# Editing a minibinder against a DUF86 protein

The target is a DUF86 domain-containing protein from a Chloroflexota bacterium.

Target sequence: MTRKRVYTDYLQDIAHYAEKAEQFVAGLDFEHFAANEEKTLAVTHALQIIGEAASHLPASLKQRYPDVSWVDIVGMRNLIVHGYYLVDLEVVWKTVQIDLPPLREVVAKMQRDLEQSDTDA

Starting minibinder: PPGRRLRFWRHAAEALEAAQERGPEEEERFVPVYREARELFRRGDDASYRRALRLFEEFEEALQ

Modelled complex:
């Protein structure tokens, strides 16, 4: 019976929803993004899931990838959940454009590293 | 610079959560602080960004 690593599902969620957020804004400028409530809701929800999944990763794992500010990503989810009426769409837009691509790269490496530790035994 | 938006998210969340722990009056007082910090952050320059973060820190200190 193949054991499933608890943290692979959270890493898959981060990767999946980061990709989705980028897809939802693809080809739009900020004005068109901000005018499309379906897209702004979907993207904001994707950011919330990313932060939620990051909050479930153990501190020991996060410490191995310090180029990502995990506490800031979890804080992003906390603002979205607890202060939804404060969430600024320009900050949302810029977060997707600038901060998600490097996060995706680190998460992809984390996934490879976890697979490699399972198979190198 | 990378990470500024993420840090803005976190500092805003921490100040909001501190206000919410105190009650709805303190949360209401946080709203204009957040709006001022957001306007500063939108300017995009280094001094305005640091001032925005300091506004959140000062708000939390005043709750003590």
């Amino acid at each position: 019976m193949t054991r499933k690593r608890v943290y692979t599902d959270y890493l898959q969620d981060i990767a999946h929803y980061a990709e989705k957020a980028e897809q939802f804004v693809a080809g739009l400028d900020f004005e068109h993004f901000a005018a499309n409530e379906e897209k702004t809701l979907a993207v904001t929800h994707a950011l919330q899931i990313i932060g939620e999944a990051a909050s479930h990763l153990p501190a020991s794992l996060k410490q191995r990838y310090p180029d990502v500010s995990w506490v800031d990503i979890v804080g992003m989810r906390n603002l979205i959940v607890h202060g939804y009426y404060l969430v600024d769409l320009e900050v949302v837009w810029k977060t997707v454009q600038i901060d998600l691509p490097p996060l995706r790269e680190v998460v992809a490496k984390m996934q490879r590293d976890l697979e490699q530790s399972d198979t190198d035994a | 610079p990378p990470g500024r938006r993420l840090r803005f998210w976190r500092h805003a969340a921490e100040a909001l959560e501190a206000a919410q722990e105190r009650g709805p009056e303190e949360e209401e007082r946080f709203v204009p602080v957040y709006r001022e910090a957001r306007e500063l952050f939108r300017r995009g320059d280094d001094a305005s960004y640091r001032r925005a973060l300091r506004l959140f820190e000062e708000f939390e200190e005043a709750l003590q």

Every structure and every change in binding described here is computed, and none is measured.

## 1. Binder position 6

Suppose we can afford only edits that improve binding. Does L6→I qualify?

No, predicted binding falls sharply. L6 nestles against target D72, I73 and D99, whereas the variant cannot be reliably placed on the target. Isoleucine is similarly hydrophobic but branches nearer the backbone, so shape probably matters here.

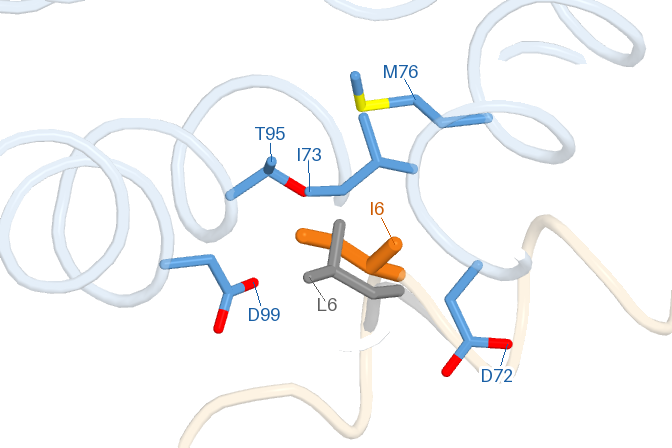
L6→I near target D72, I73 and D99, with the old side chain gray, the new one orange and target residues blue. Throughout, dashed lines are the polar contacts of just the one model drawn; the text goes by what most predictions agree on, which may be fewer bonds.

## 2. Binder positions 10, 17 and 34

What do you expect from R10→T, E17→V and Y34→L?

Probably much weaker engagement, with no dependable pose. R10 normally forms a salt bridge with target D72, and Y34 hydrogen-bonds to the target's L86 backbone, while E17 only grazes the surface. The replacements can supply neither bond, though we cannot apportion the blame.

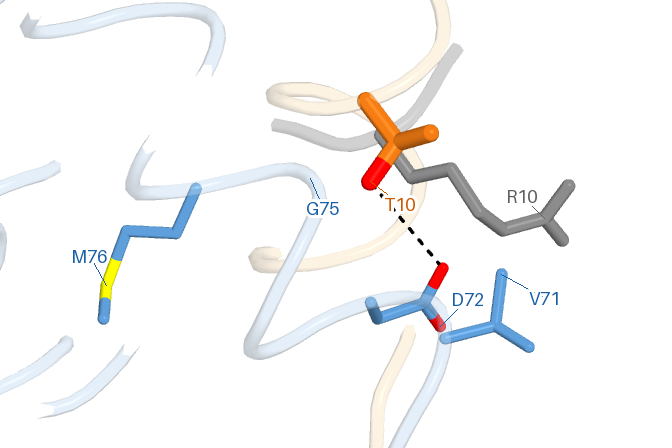
R10→T near target V71 and D72.

## 3. Binder positions 6, 12 and 13

Do L6→K, A12→W and A13→H improve on the current lead?

No, predicted binding declines steeply, and the placement is uncertain. Both alanines lie against target L79, where large rings may not fit. Lysine also brings charge to the leucine's spot beside target I73.

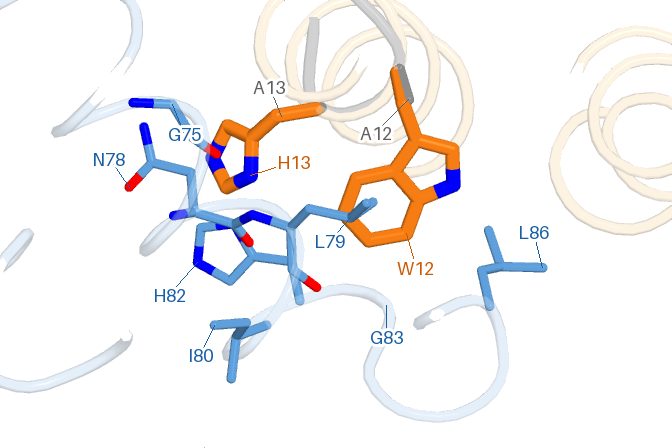
A12→W and A13→H overlaid near target N78, L79 and H82.

## 4. Binder position 10

Is R10→K worth paying for?

No, predicted binding goes down. Lysine still touches target V71 and D72, but the salt bridge with D72 disappears. Since the charge is unchanged, arginine's reach and broad hydrogen-bonding tip are likely what count.

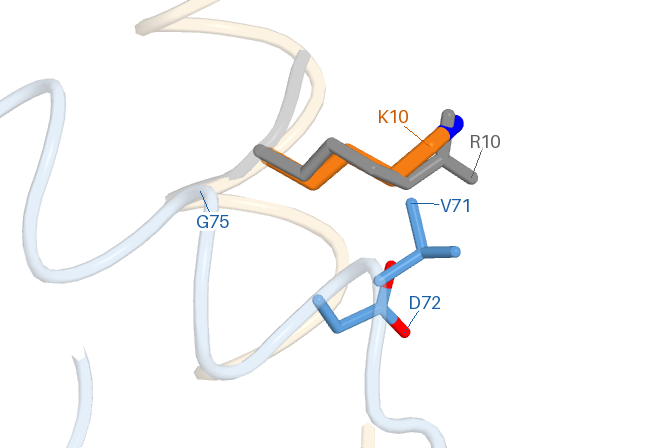
R10→K beside target V71, D72 and G75.

## 5. Binder positions 5, 9 and 30

How will R5→K, W9→E and F30→W affect engagement?

It is expected to weaken greatly, and no convincing pose emerges. In the current lead, R5 pairs with target D99 and F30 rests on target L86. W9 fills a hydrophobic patch of target M76, L79, I80, V87, V91 and V92, and hydrogen-bonds to T95. Putting a carboxylate there looks costly, although this variant does not isolate that edit.

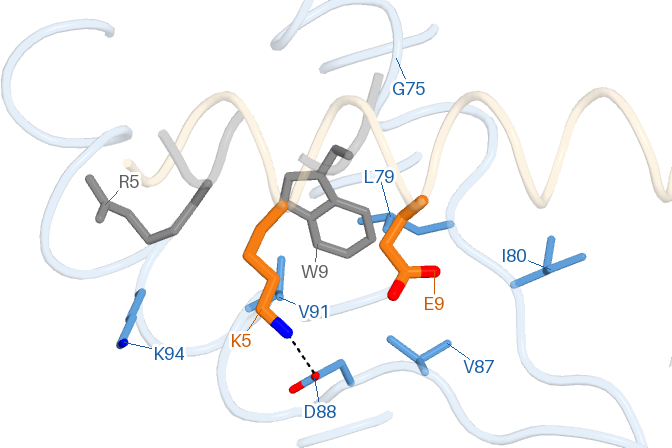
W9→E and R5→K near target L79, V91 and K94.

## 6. Binder position 13

Compared with the current lead, does A13→K bind better?

No, modelled binding is far poorer, without a trustworthy pose. A13 sits close against target N78 and L79. A long, charged side chain presumably has too little room, which would also fit the earlier histidine variant.

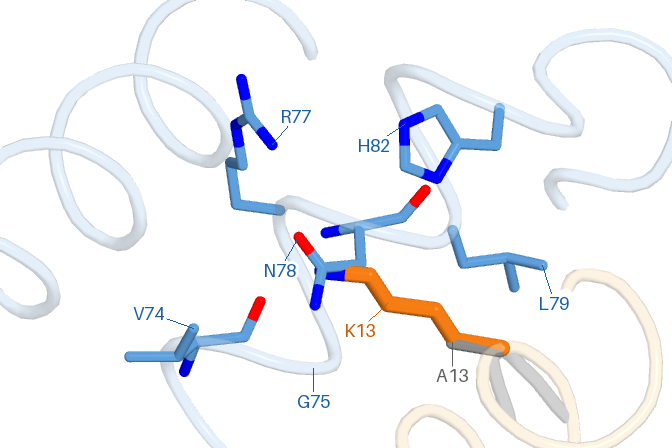
A13→K overlaid near target G75, N78 and L79.

## 7. Binder positions 1, 2 and 46

Would P1→M, P2→V and D46→A earn a place in our budget?

Yes, predicted binding goes up, and this variant becomes the current lead. Neither proline has a lasting target contact. Now M1 touches target D67, while V2 makes backbone hydrogen bonds with target D67 and S69 and leans on V68, P102 and L103. Unlike proline, valine has a backbone NH to donate, which may help.

Binder position 46 stays off the interface, and R5 loses its salt bridge to target D99. The credit belongs to the edits as a group.

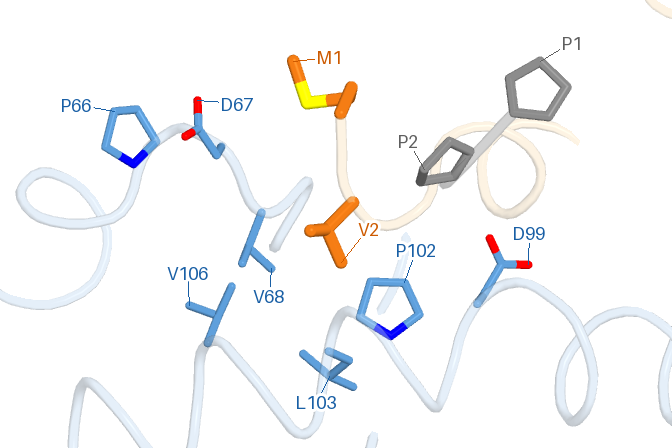
P1→M and P2→V, overlaid near target D67, V68, P102 and L103.

## 8. Binder positions 2, 9 and 17

What follows from V2→F, W9→V and E17→Y?

Probably far weaker engagement, with the binder's position unresolved. Valine is hydrophobic but seems too small to cover W9's patch, and it cannot hydrogen-bond to target T95. The other edits may also disturb V2's new contacts and the hydrogen bond E17 now makes with target H82.

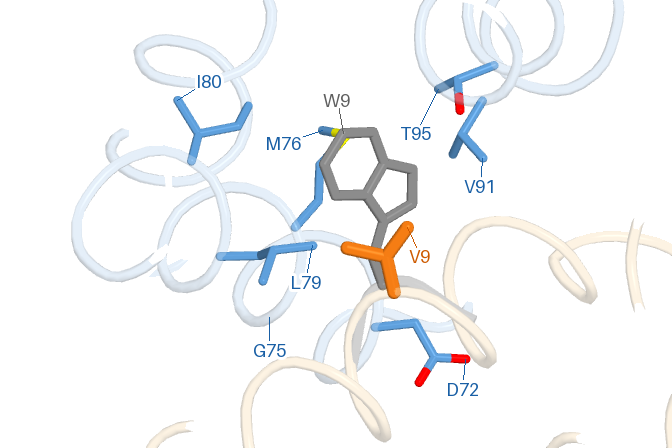
W9→V near target M76, L79, V91 and T95.

## 9. Binder positions 4, 6 and 16

Does binding improve with R4→K, L6→F and L16→N?

No, it is predicted to decline sharply, and the binder adopts another pose. F6 extends to target M76, L100 and L103, but N16 gives up the leucine's contacts with target H82 and L86 for N78. Binder position 4 merely brushes target D99 either way. A wider reach at one position need not improve the whole interface.

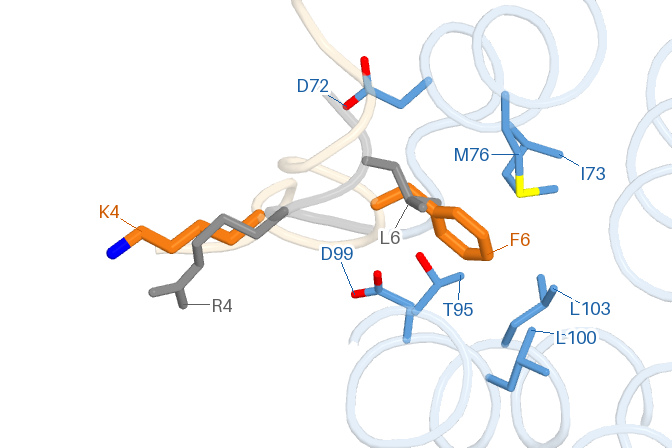
L6→F and R4→K near target I73, M76, D99 and L103.

## 10. Binder positions 5, 6 and 17

Should we spend anything on R5→K, L6→M and E17→F?

No, predicted binding is about flat, so the current lead stays. M6 keeps the leucine's contacts and adds target M76, and the backbones of K5 and M6 hydrogen-bond to target D99. F17 lies against target N78 and H82, but the hydrogen bonds from binder E17 and Q20 to H82 are gone. Gains and losses may cancel, and flexible methionine appears acceptable at position 6.

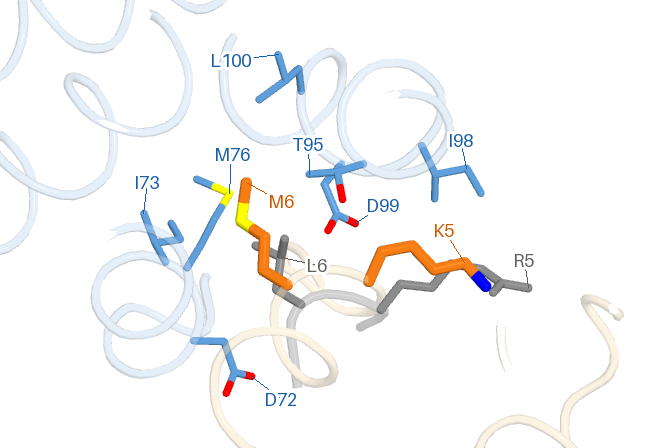
L6→M and R5→K near target I73, M76, I98 and D99.

## 11. Binder position 6

What would you predict for L6→E?

Engagement is likely much weaker, and the model finds no reliable placement. The leucine sits by target D72 and D99 as well as I73 and T95. Glutamate would trade hydrophobic contact for probable repulsion from those aspartates.

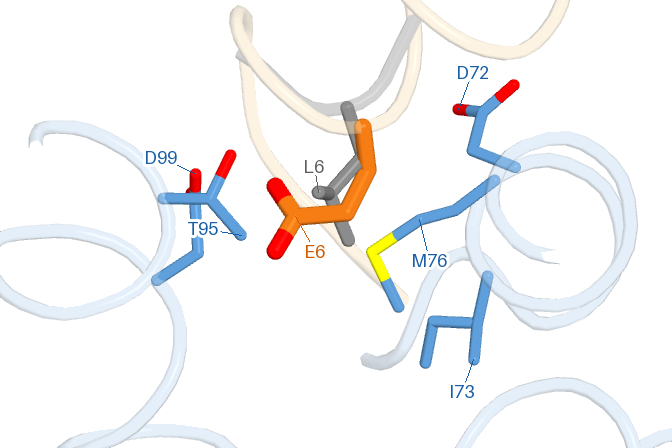
L6→E overlaid near target D72, I73 and D99.

## 12. Binder positions 7, 8 and 17

Is the variant with R7→L, F8→P and E17→M ahead of the current lead?

No, it falls far behind in predicted binding. L7 loses the arginine's contact with target D72, P8 loses the phenylalanine's with V91, and M17 touches target H82 without a hydrogen bond. Binder M1 and V2 also lose contacts. Proline may distort the first helix, though its effect is not isolated.

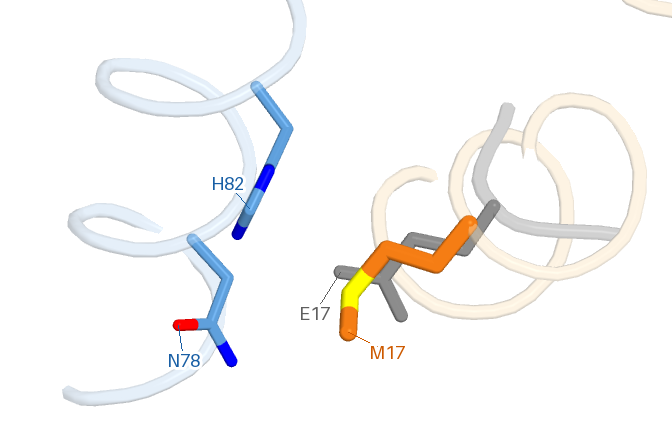
E17→M beside target N78 and H82.

## 13. Binder position 38

Does R38→V justify its cost?

Yes, predicted binding rises greatly, giving a new current lead. Valine still touches target D88 but gives up arginine's salt bridge to it, while binder Y34 gains contact with target L79. A compact, nonpolar side chain may let the second helix settle better, though the contacts hardly explain so large a gain.

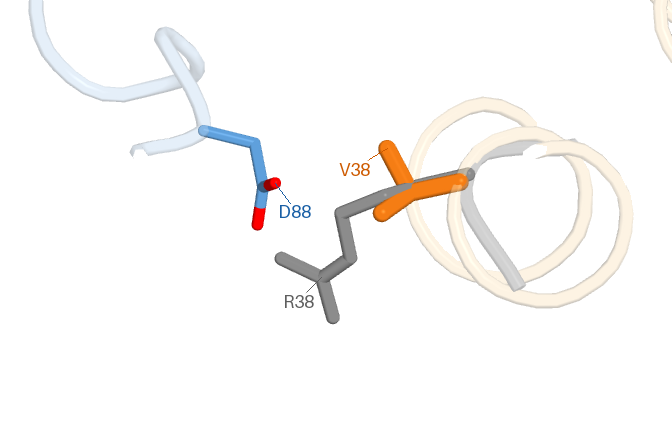
R38→V beside target D88.

## 14. Binder position 38

What does V38→N do to engagement?

It probably weakens it greatly, even though asparagine keeps the contact with target D88 and adds a hydrogen bond. Both arginine and asparagine bond to D88 and fare worse than valine. Perhaps those bonds fail to repay the cost of stripping water from a polar group.

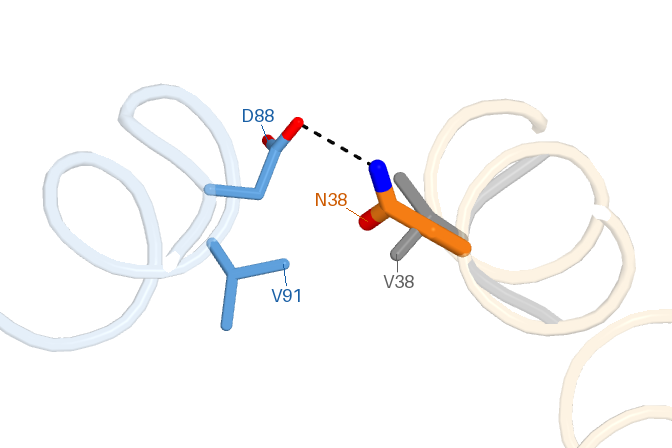
V38→N beside target D88 and V91.

## 15. Binder position 5

Can R5→S outperform the current lead?

Yes, computed binding improves, and the edit is carried forward. Arginine lies against target I98, whereas serine touches T95. The backbones of binder G3 and L6 gain hydrogen bonds to target D99, and binder A13 meets target G75, although V2 releases target D67, V68 and S69. The smaller side chain plausibly lets the first helix sit closer.

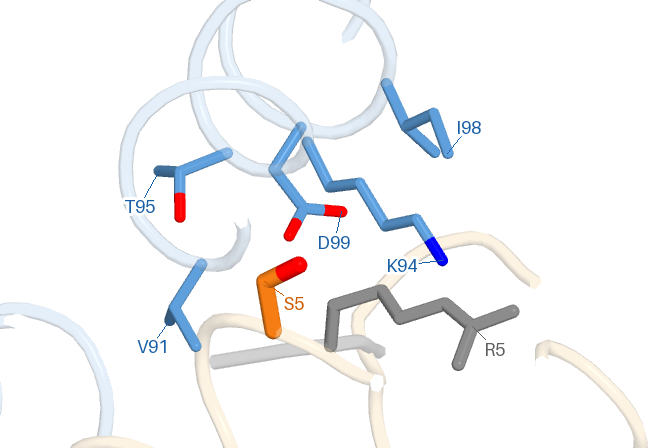
R5→S near target T95, I98 and D99.

## 16. Binder position 5

Would you fund S5→E?

The prediction argues against it, because binding goes down. Glutamate only skims target I98 and D99. Binder V2 recovers its earlier contacts, but L6 loses its backbone bond to target D99, and A13 leaves target G75. Extra length and a negative charge near D99 may push the helix away.

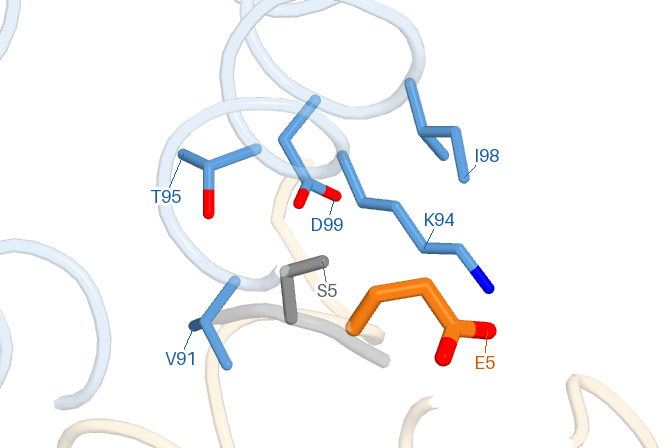
S5→E near target T95, I98 and D99.

## What does this target want?

The best design is variant 15, which carries P1→M, P2→V, R5→S, R38→V and D46→A. It has a confidently modelled interface and is predicted to bind far better than the starting design.

Final minibinder: MVGRSLRFWRHAAEALEAAQERGPEEEERFVPVYREAVELFRRGDAASYRRALRLFEEFEEALQ

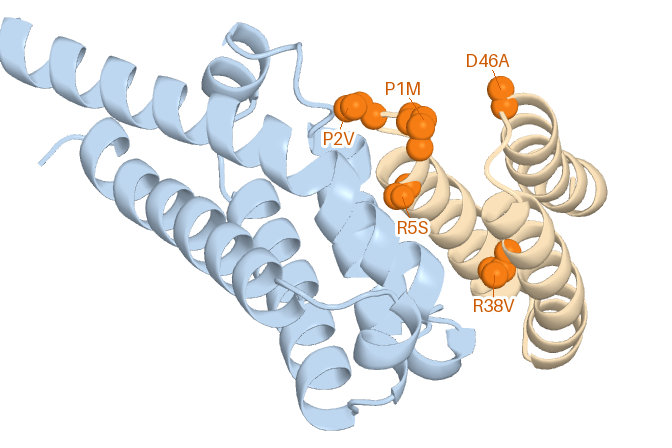
The final complex, with the target pale blue, the binder pale orange and the changed side chains as orange spheres.

On the binder's first helix, the predictions favor W9 in the hydrophobic patch around target L79 and V91, and R10 paired with target D72. Position 6 suits leucine, or possibly methionine, against target I73. Small residues suit positions 5 and 13, apparently letting the helix approach target D99 and G75.

On the second helix, they favor compact, nonpolar V38 beside target D88. Binder L16, F30, V31 and Y34 surround target L86, and R42 pairs with target D88 and E90, though none of these is tested alone.

The predictions discourage isoleucine or charge at binder position 6, glutamate at 5, lysine at 10 or 13, and arginine or asparagine at 38. Evidence against replacing W9, putting proline in the first helix or keeping the terminal prolines comes only from combined edits. Throughout, close fit appears to count for more than an extra polar bond.